Substitutions in a minibinder against nicotinamide-nucleotide amidohydrolase PncC

Target, PncC from Alphaproteobacteria: MHSELANKTLEAARRVNRTIATAESCTGGMVSAALTEIAGSSDVVVCGFTTYANSAKEMMLGVASETLAQHGAVSTEVAEQMARGAVARSDARTSVSITGIAGPGGSDFKPEGRVCFALFDEPTDTCLTETIEFGALGRTHVRCAARDHALGMLIRFFESQ

Starting binder, 63 residues: DDDDDDDSVIIIRKKVDDNYVELPLEYKGKSGRTIDAKIRARKENFDIEKALKLLLDAIKSAQ

The predicted pose of the binder on its target:
């Protein structure tokens, strides 16, 4: 199932001459794992950042501490900075970021199942952000849905190029 | 597809500054699932039909 999405993502990236970095939080590396499971993925996938703690988002991706303080980690503002940071801190030309609340329960006055995504494409200087309320699907299901959605974001963006 | 579109609110606001165009979109389906999406791109790279298709396709895939 997700191997089909991962393969489509890699094929779409190759068609438009793009490389990928991931910036993951709640998905814990699942997007990077899905992509790298496909043989030959190294011509597209540059690296994956798994920045679970806020301090890691700051240190590894350059997310501003003020942005984290003002908006919280689960926000389009942080997701955008994570995606931009993944490109700036690697040789990848396109990135996708994921930060959200897999559950159980909500966090910081935000509901369980809210996930924020960003895609940043350096060649076109384009940023796409999305906030999706998946709902209380259960921790594993929210994480899997977020992984699949992030792959879908990449596919749709590359196919639009 | 038909049911979600009929019960939904889509708000589109185009914002333009010196070098960039932003196209924010808000969707709330009858199931209660909400999607807030935004694309920001340079003016010379912006095609409104492609941007709208990208955002609307994201909504369809998330349902």
């Amino acid at each position: 199932m997700h191997s089909e999405l991962a393969n489509k993502t890699l094929e779409a990236a190759r068609r438009v001459n793009r490389t990928i970095a991931t910036a993951e939080s709640c998905t814990g590396g699942m997007v990077s794992a899905a992509l790298t499971e496909i043989a030959g993925s190294s011509d597209v996938v540059v690296c994956g950042f798994t920045t679970y703690a806020n301090s890691a988002k700051e240190m590894m991706l350059g997310v501003a501490s003020e942005t984290l303080a003002q908006h919280g980690a689960v926000s389009t503002e942080v997701a955008e900075q994570m995606a931009r940071g993944a490109v700036a801190r690697s040789d990848a030309r396109t990135s996708v970021s994921i930060t959200g609340i897999a559950g159980p329960g909500g966090s910081d006055f935000k509901p369980e199942g809210r996930v924020c995504f960003a895609l940043f494409d350096e060649p076109t200087d384009t940023c796409l952000t999305e906030t999706i309320e998946f709902g209380a699907l259960g921790r594993t299901h929210v994480r899997c849905a977020a992984r699949d959605h992030a792959l879908g974001m990449l596919i749709r963006f590359f196919e639009s190029q | 597809d038909d049911d979600d579109d009929d019960d939904s609110v889509i708000i589109i606001r185009k914002k333009v500054d010196d070098n960039y165009v932003e196209l924010p979109l808000e969707y709330k389906g009858k199931s209660g699932r909400t999607i807030d999406a935004k694309i920001r791109a340079r003016k010379e790279n912006f095609d409104i039909e492609k941007a709208l298709k990208l955002l609307l396709d994201a909504i369809k895939s998330a349902q």

The site comprises a target strand, Asp125 to Glu133, and a nearby helix bearing Arg156 and Phe157. The binder's third strand pairs with the target strand through backbone hydrogen bonds from Thr34, Asp36, Lys38 and Arg40 to target Glu133, Thr131, Thr129 and Cys127, respectively. Binder Tyr20 and Arg42 engage target Asp125, while Leu54 in the binder's helix rests against the target helix. All structures and binding outcomes here are predictions from a modelled interface, not measurements. Each round modifies the best design so far, and substitutions always refer to the binder.

1. Thr34Lys, Ile39Leu and Ala58Leu together are predicted to be helpful and are carried forward. Lys34 keeps the backbone bond to target Glu133 and now also packs against it. Leu39 meets target Leu128, whereas isoleucine met Thr126, and in the helix Leu58 reaches target Glu130, which alanine only grazed. Fuller packing probably explains the gain, though no single substitution can be credited.

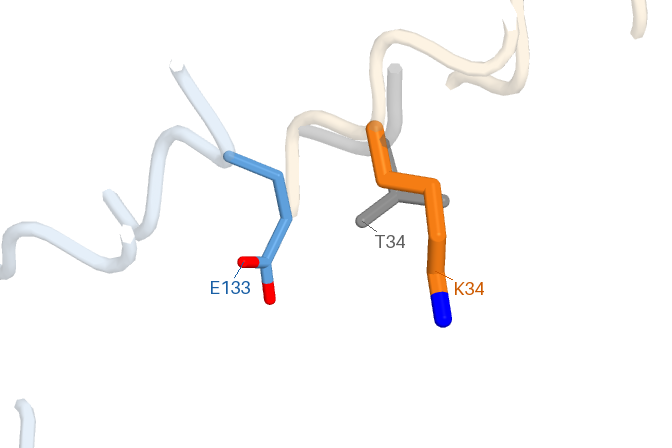
Thr34Lys beside target Glu133, with the old side chain in gray, the new one in orange and the target in blue. Each close-up shows one of several predicted models, with close polar atoms joined by dashes; the text follows the consensus of the predictions, so the two can differ.

2. Leu39Asp with Asp57Ile is predicted to be very harmful, and the binder can no longer be placed reliably. Asp57, in the helix, only brushed target Arg156, whereas Leu39 packed against target Leu128. Putting a carboxylate into that nonpolar contact is the likelier cause.

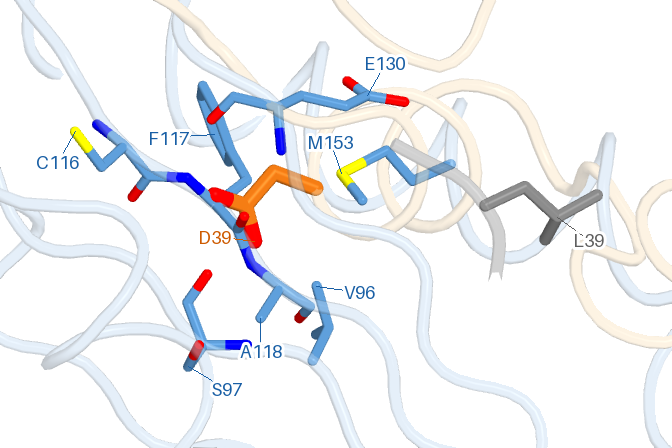
Leu39Asp laid onto the earlier design's pose, with target residues including Phe117, Glu130 and Met153.

3. The variant with Tyr20Phe, Lys34Met and Leu39Trp is predicted to bind far more weakly. No dependable complex emerges. Tyr20, on the second strand, hydrogen-bonded to target Asp125, and phenylalanine lacks its hydroxyl. Methionine removes a positive charge beside target Glu133, and tryptophan may be too large for the space by target Leu128.

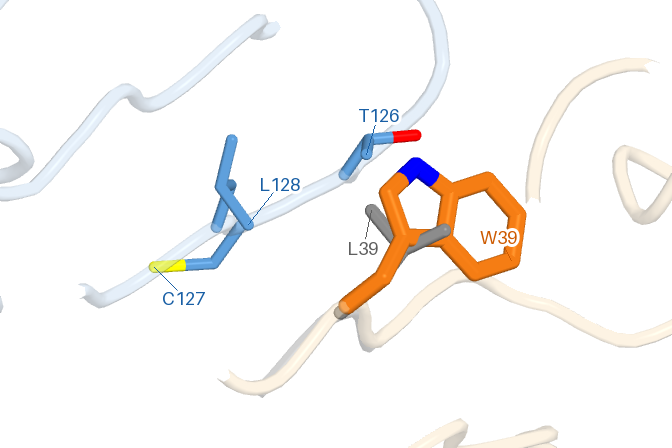
Leu39Trp with target Thr126, Cys127 and Leu128.

4. Asp36Ser and Lys50Gln are predicted to be harmless, but bring no gain and are not kept. Ser36 preserves the backbone bond to target Thr131, which needs no particular side chain, and helix position 50 remains at the fringe of target Ser160.

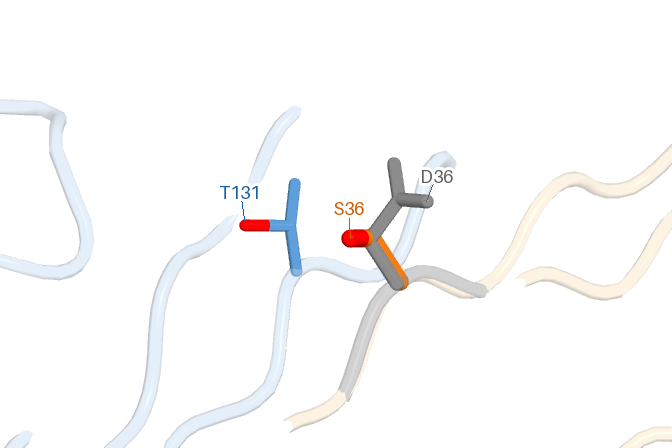
Asp36Ser opposite target Thr131.

5. Ile35Gln with Ala37Asp is expected to hurt badly, leaving the binding mode uncertain. Ile35 lay against target Ile132, and Ala37 against target Glu130. The pair plausibly weakens a hydrophobic contact while bringing like charges together.

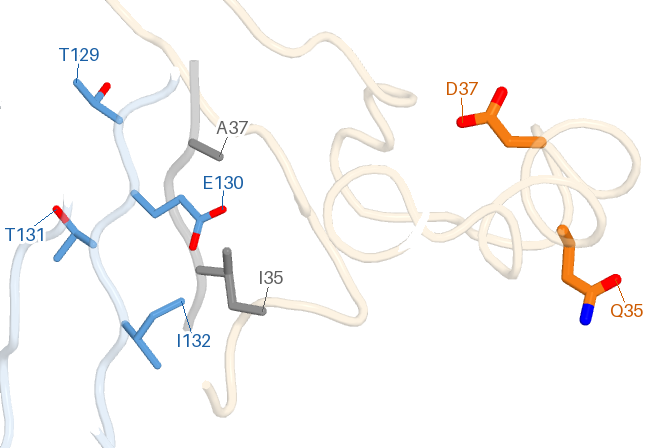
Ile35Gln and Ala37Asp superimposed on the earlier pose, along target Thr129 to Ile132.

6. Asp36Leu and Ala41Gln are predicted to be strongly harmful, with no convincing placement on the target. Asp36 paired through its backbone with target Thr131, and Ala41 sat against target Thr126. Glutamine may crowd the latter contact, but its effect cannot be separated from that of leucine.

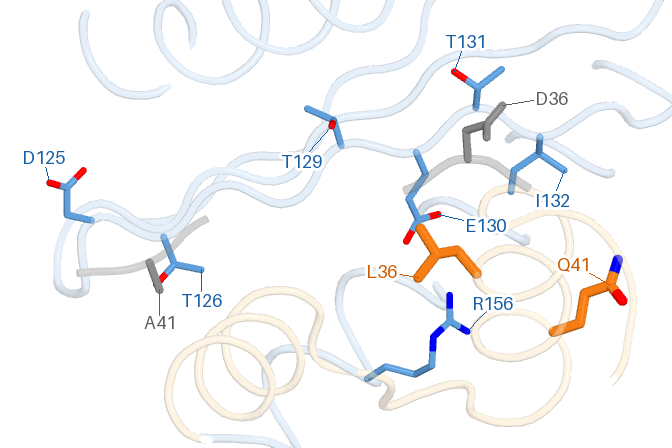
Asp36Leu and Ala41Gln laid onto the earlier pose, with target residues including Thr126 and Thr131.

7. With Tyr20Asn, Lys34Thr and Asn45Val, the binder is predicted to bind more weakly. The shorter Asn20 loses target Asp125, and Thr34 only skims target Glu133. In the loop, Val45 still touches target Thr124 but lacks the amide to hydrogen-bond with its backbone. Binder Arg33 and Leu39 also lose their contacts, suggesting a loosening along the strand.

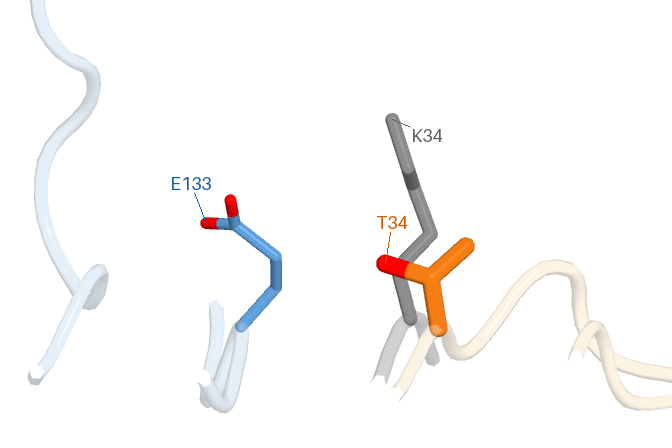
Lys34Thr beside target Glu133.

8. Lys34Tyr with Asn45Ser is expected to hurt severely, and the model settles on no reliable arrangement. The original residues held target Glu133 and Thr124, at opposite ends of the paired strand. Disturbing both ends may be costly, although the contacts do not explain why this fares worse than round 7.

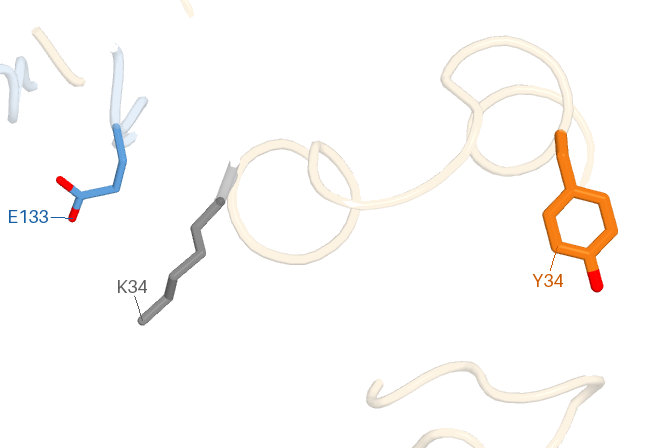
Lys34Tyr superimposed on the earlier pose, near target Glu133.

9. Ala37Gly, Ala41Val and Leu58Tyr are predicted to be very harmful. Tyr58 hydrogen-bonds to target Glu130 and leans on target Arg156, Val41 stays against target Thr126, and some new packing appears elsewhere. However, Gly37 nearly loses target Glu130, Lys34 loses its backbone bond, and Leu54 leaves target Phe157. Glycine, a poor strand former, may unsettle the pairing more than the added contacts can repay.

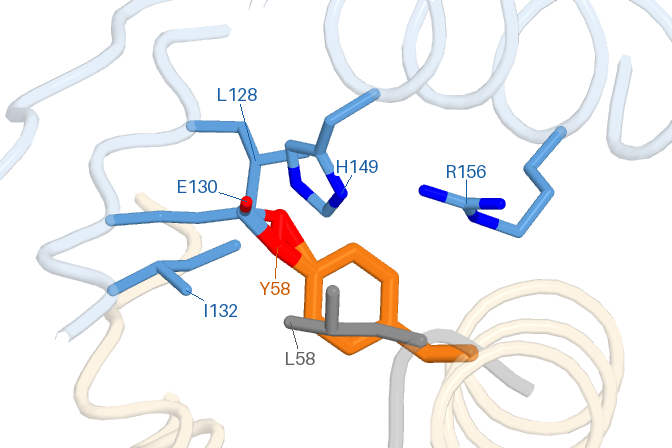
Leu58Tyr among target Leu128, Glu130, Ile132, His149 and Arg156.

10. Arg33Lys with Ala37His is expected to hurt. Lys33 gives up arginine's hydrogen bond to the backbone of target Glu133, while His37 gains one to target Glu130 and binder Leu58 reaches target Arg156. These mixed changes do not clearly account for the decline.

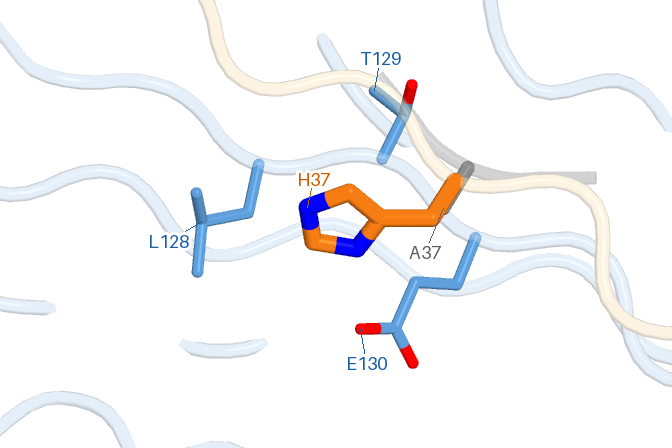
Ala37His with target Leu128, Thr129 and Glu130.

11. The combination of Lys38Leu, Leu39Lys and Arg42Lys is predicted to bind much more weakly, and its position on the target is unresolved. Lys38 paired with target Thr129, and Arg42 formed a salt bridge with target Asp125. Lysine at 42 retains that charge, so the new charge at 39, facing target Leu128, is a stronger suspect.

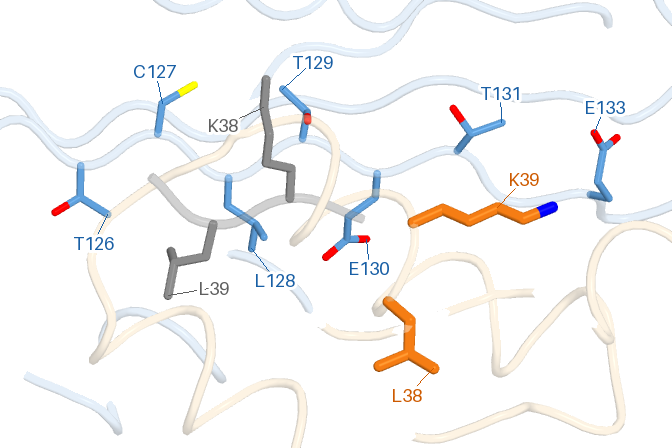
Lys38Leu and Leu39Lys laid onto the earlier pose, with target residues including Leu128 and Thr129.

12. Arg33Tyr and Arg40Gln are predicted to be roughly neutral and are not retained. Gln40 keeps the backbone bond to target Cys127 and adds a hydrogen bond to target Arg84. At the other end, binder positions 33 and 34 both lose their bonds to target Glu133, so gain and loss may cancel.

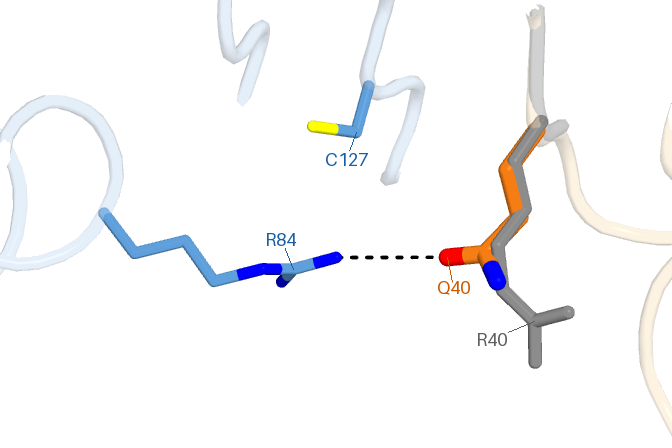
Arg40Gln with target Arg84 and Cys127.

13. Arg33Lys with Asp36Lys is expected to help, and this becomes the best design so far. The contacts offer no explanation: Lys33 loses the hydrogen bond to target Glu133, and Lys36 simply maintains the pairing with target Thr131. Replacing a negative charge with a positive one may suit this acidic target strand. Since round 10 shares Arg33Lys, the differing outcomes point to its partner substitutions.

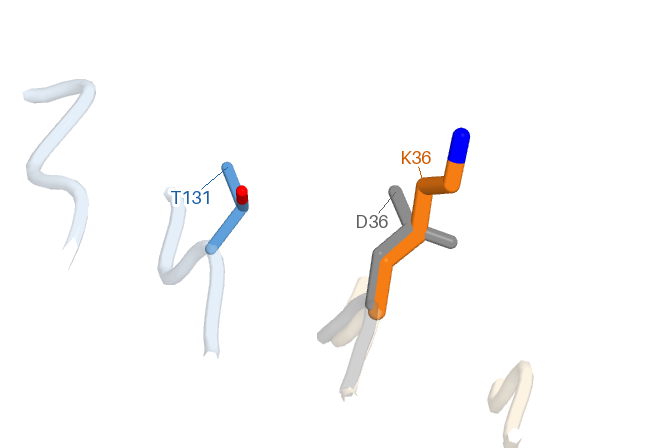
Asp36Lys opposite target Thr131.

14. Leu55Pro and Leu58Gln are predicted to be severely harmful, yielding no trustworthy complex. Leu55 made only glancing contact with target Leu128, but proline is likely to distort the binder's helix. Glutamine also makes polar the side chain that packed against target Glu130.

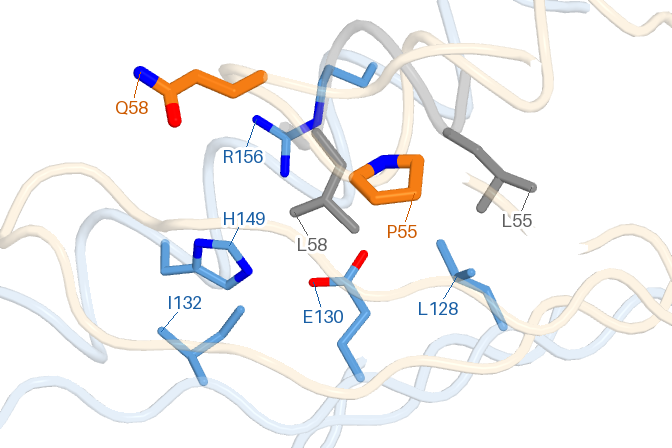
Leu55Pro and Leu58Gln superimposed on the earlier pose, with target residues including Leu128, Glu130 and Arg156.

15. Lys36Leu with Arg42Gln is expected to hurt greatly, and no clear binding mode remains. Neutral glutamine cannot reproduce the salt bridge to target Asp125. Leucine at 36, opposite target Thr131, also featured in the large loss of round 6, so either substitution could be responsible.

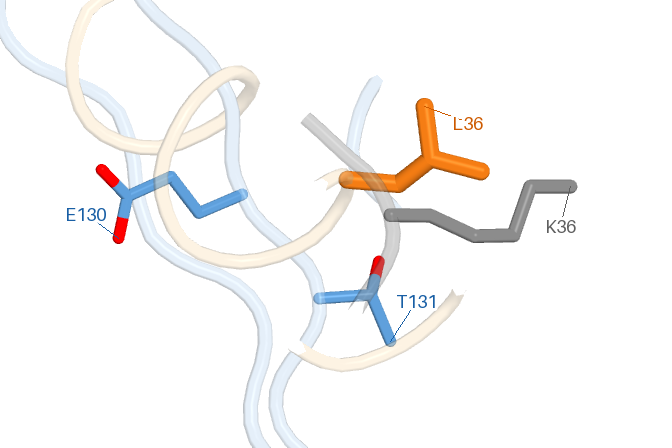
Lys36Leu laid onto the earlier pose, near target Glu130 and Thr131.

16. With Lys34Ile and Leu39Tyr, the binder is predicted to bind more weakly. In this comparison, position 34 makes only marginal contact before and after. Tyr39 lies against target Thr126 instead of Leu128, suggesting that an aromatic ring fits leucine's place poorly.

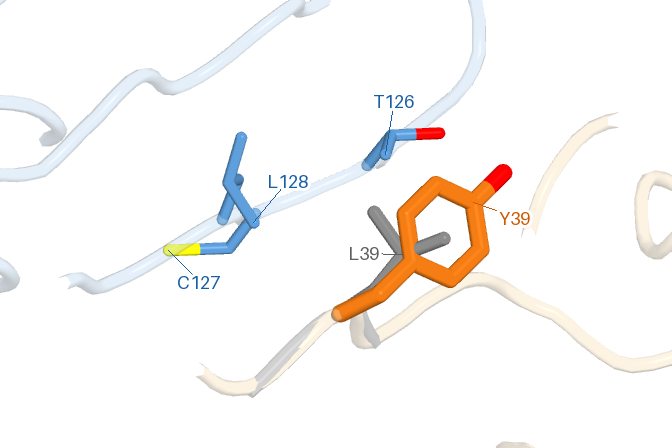
Leu39Tyr with target Thr126, Cys127 and Leu128.

17. Ala37Gln and Ala41Thr are predicted to be helpful, and both are kept. Each preserves alanine's packing and adds a hydrogen bond, Gln37 to target Glu130 and Thr41 to target Thr126. Binder Leu58 gains contact with target His149, Met153 and Arg156, although binder Ser61 loses its bond to that arginine. The strand and helix may both be better seated.

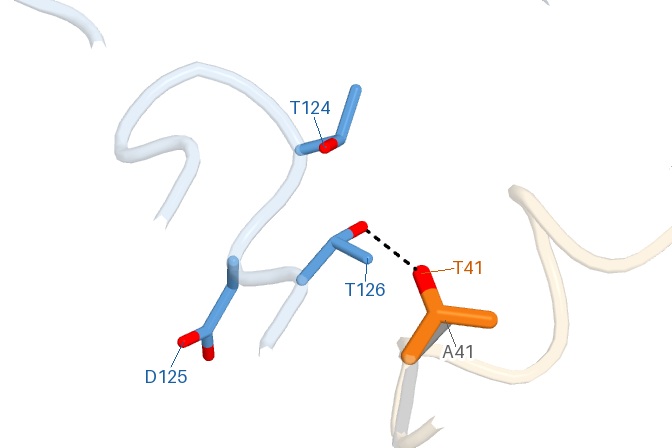
Ala41Thr with target Thr124, Asp125 and Thr126.

18. The variant with Pro24Ser and Gln37Met is predicted to bind more tightly and is carried forward. Met37 packs against target Glu130 without glutamine's hydrogen bond, so that bond appears dispensable, and binder Leu58 loses its contact with the same glutamate. Position 24 has no lasting target contact either way, but removing proline could benefit the binder's second strand.

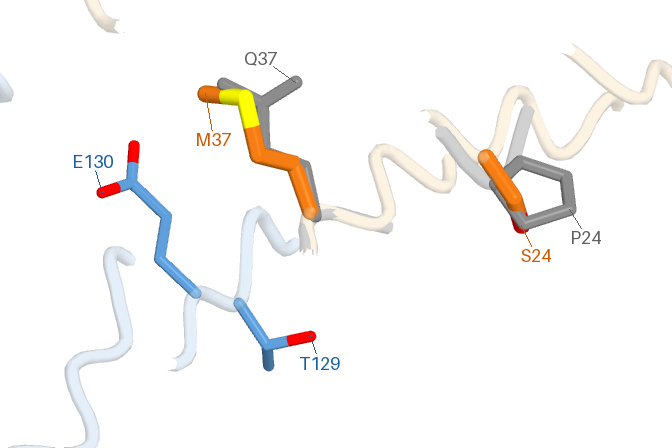
Gln37Met and Pro24Ser, with target Thr129 and Glu130.

19. Lys34Met, Leu58Tyr and Ala62Glu are expected to hurt. Met34 keeps the backbone bond to target Glu133 but not the packing, Tyr58 exchanges target Met153 for Ile132, and Glu62 loses alanine's faint contact with target Ile132 and His149. Binder Asn45 and Asp57 also stop packing against target Thr124 and Arg156, so several small losses may add up.

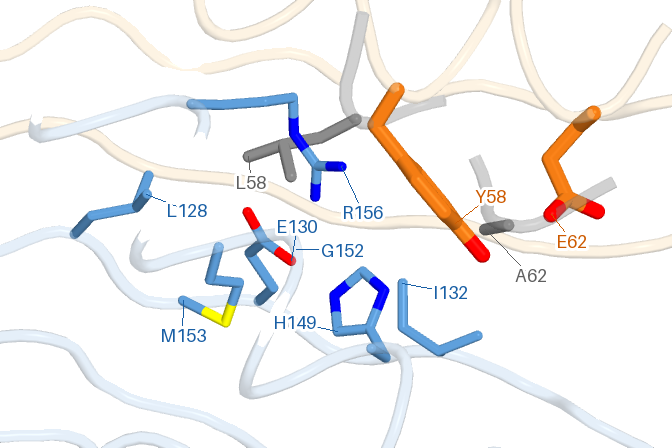
Leu58Tyr and Ala62Glu, with target residues including Ile132, His149, Met153 and Arg156.

The best design overall comes from round 18: DDDDDDDSVIIIRKKVDDNYVELSLEYKGKSGKKIKMKLRTRKENFDIEKALKLLLDLIKSAQ

It carries Pro24Ser, Arg33Lys, Thr34Lys, Asp36Lys, Ala37Met, Ile39Leu, Ala41Thr and Ala58Leu. Its interface is modelled with confidence, and it is predicted to bind far more tightly than the starting design.

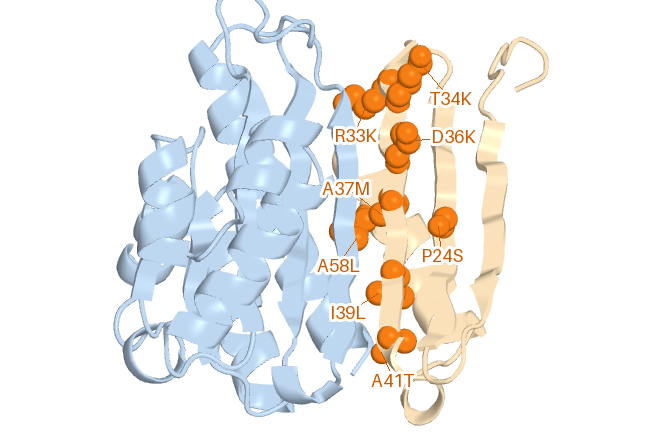
The final complex, with the target in pale blue, the binder in pale orange and side chains that differ from the start as orange spheres.

The predictions favor a binder strand whose backbone pairs with the target at positions 34, 36, 38 and 40. Side-chain preferences are inferences, since no substitution is tested alone. Lysine appears suitable at 34 and 36, beside the acidic target strand. The intervening residues supply packing: Ile35 against target Ile132, Met37 against target Glu130, Leu39 against target Leu128, and the small, hydrogen-bonding Thr41 against target Thr126. One end favors polar anchors, with binder Tyr20 and Arg42 on target Asp125 and binder Asn45 on target Thr124. An intact binder helix presents Leu54, Asp57 and Leu58 to the target patch of His149, Met153, Arg156 and Phe157.

The predictions disfavor binders with charged or aromatic residues at 39, leucine at 36, aspartate, glycine or histidine at 37, tyrosine at 58, proline within the helix, or altered polar anchors. An added hydrogen bond is no guarantee of a predicted gain, and the favored designs combine well-fitting side chains with preserved strand pairing.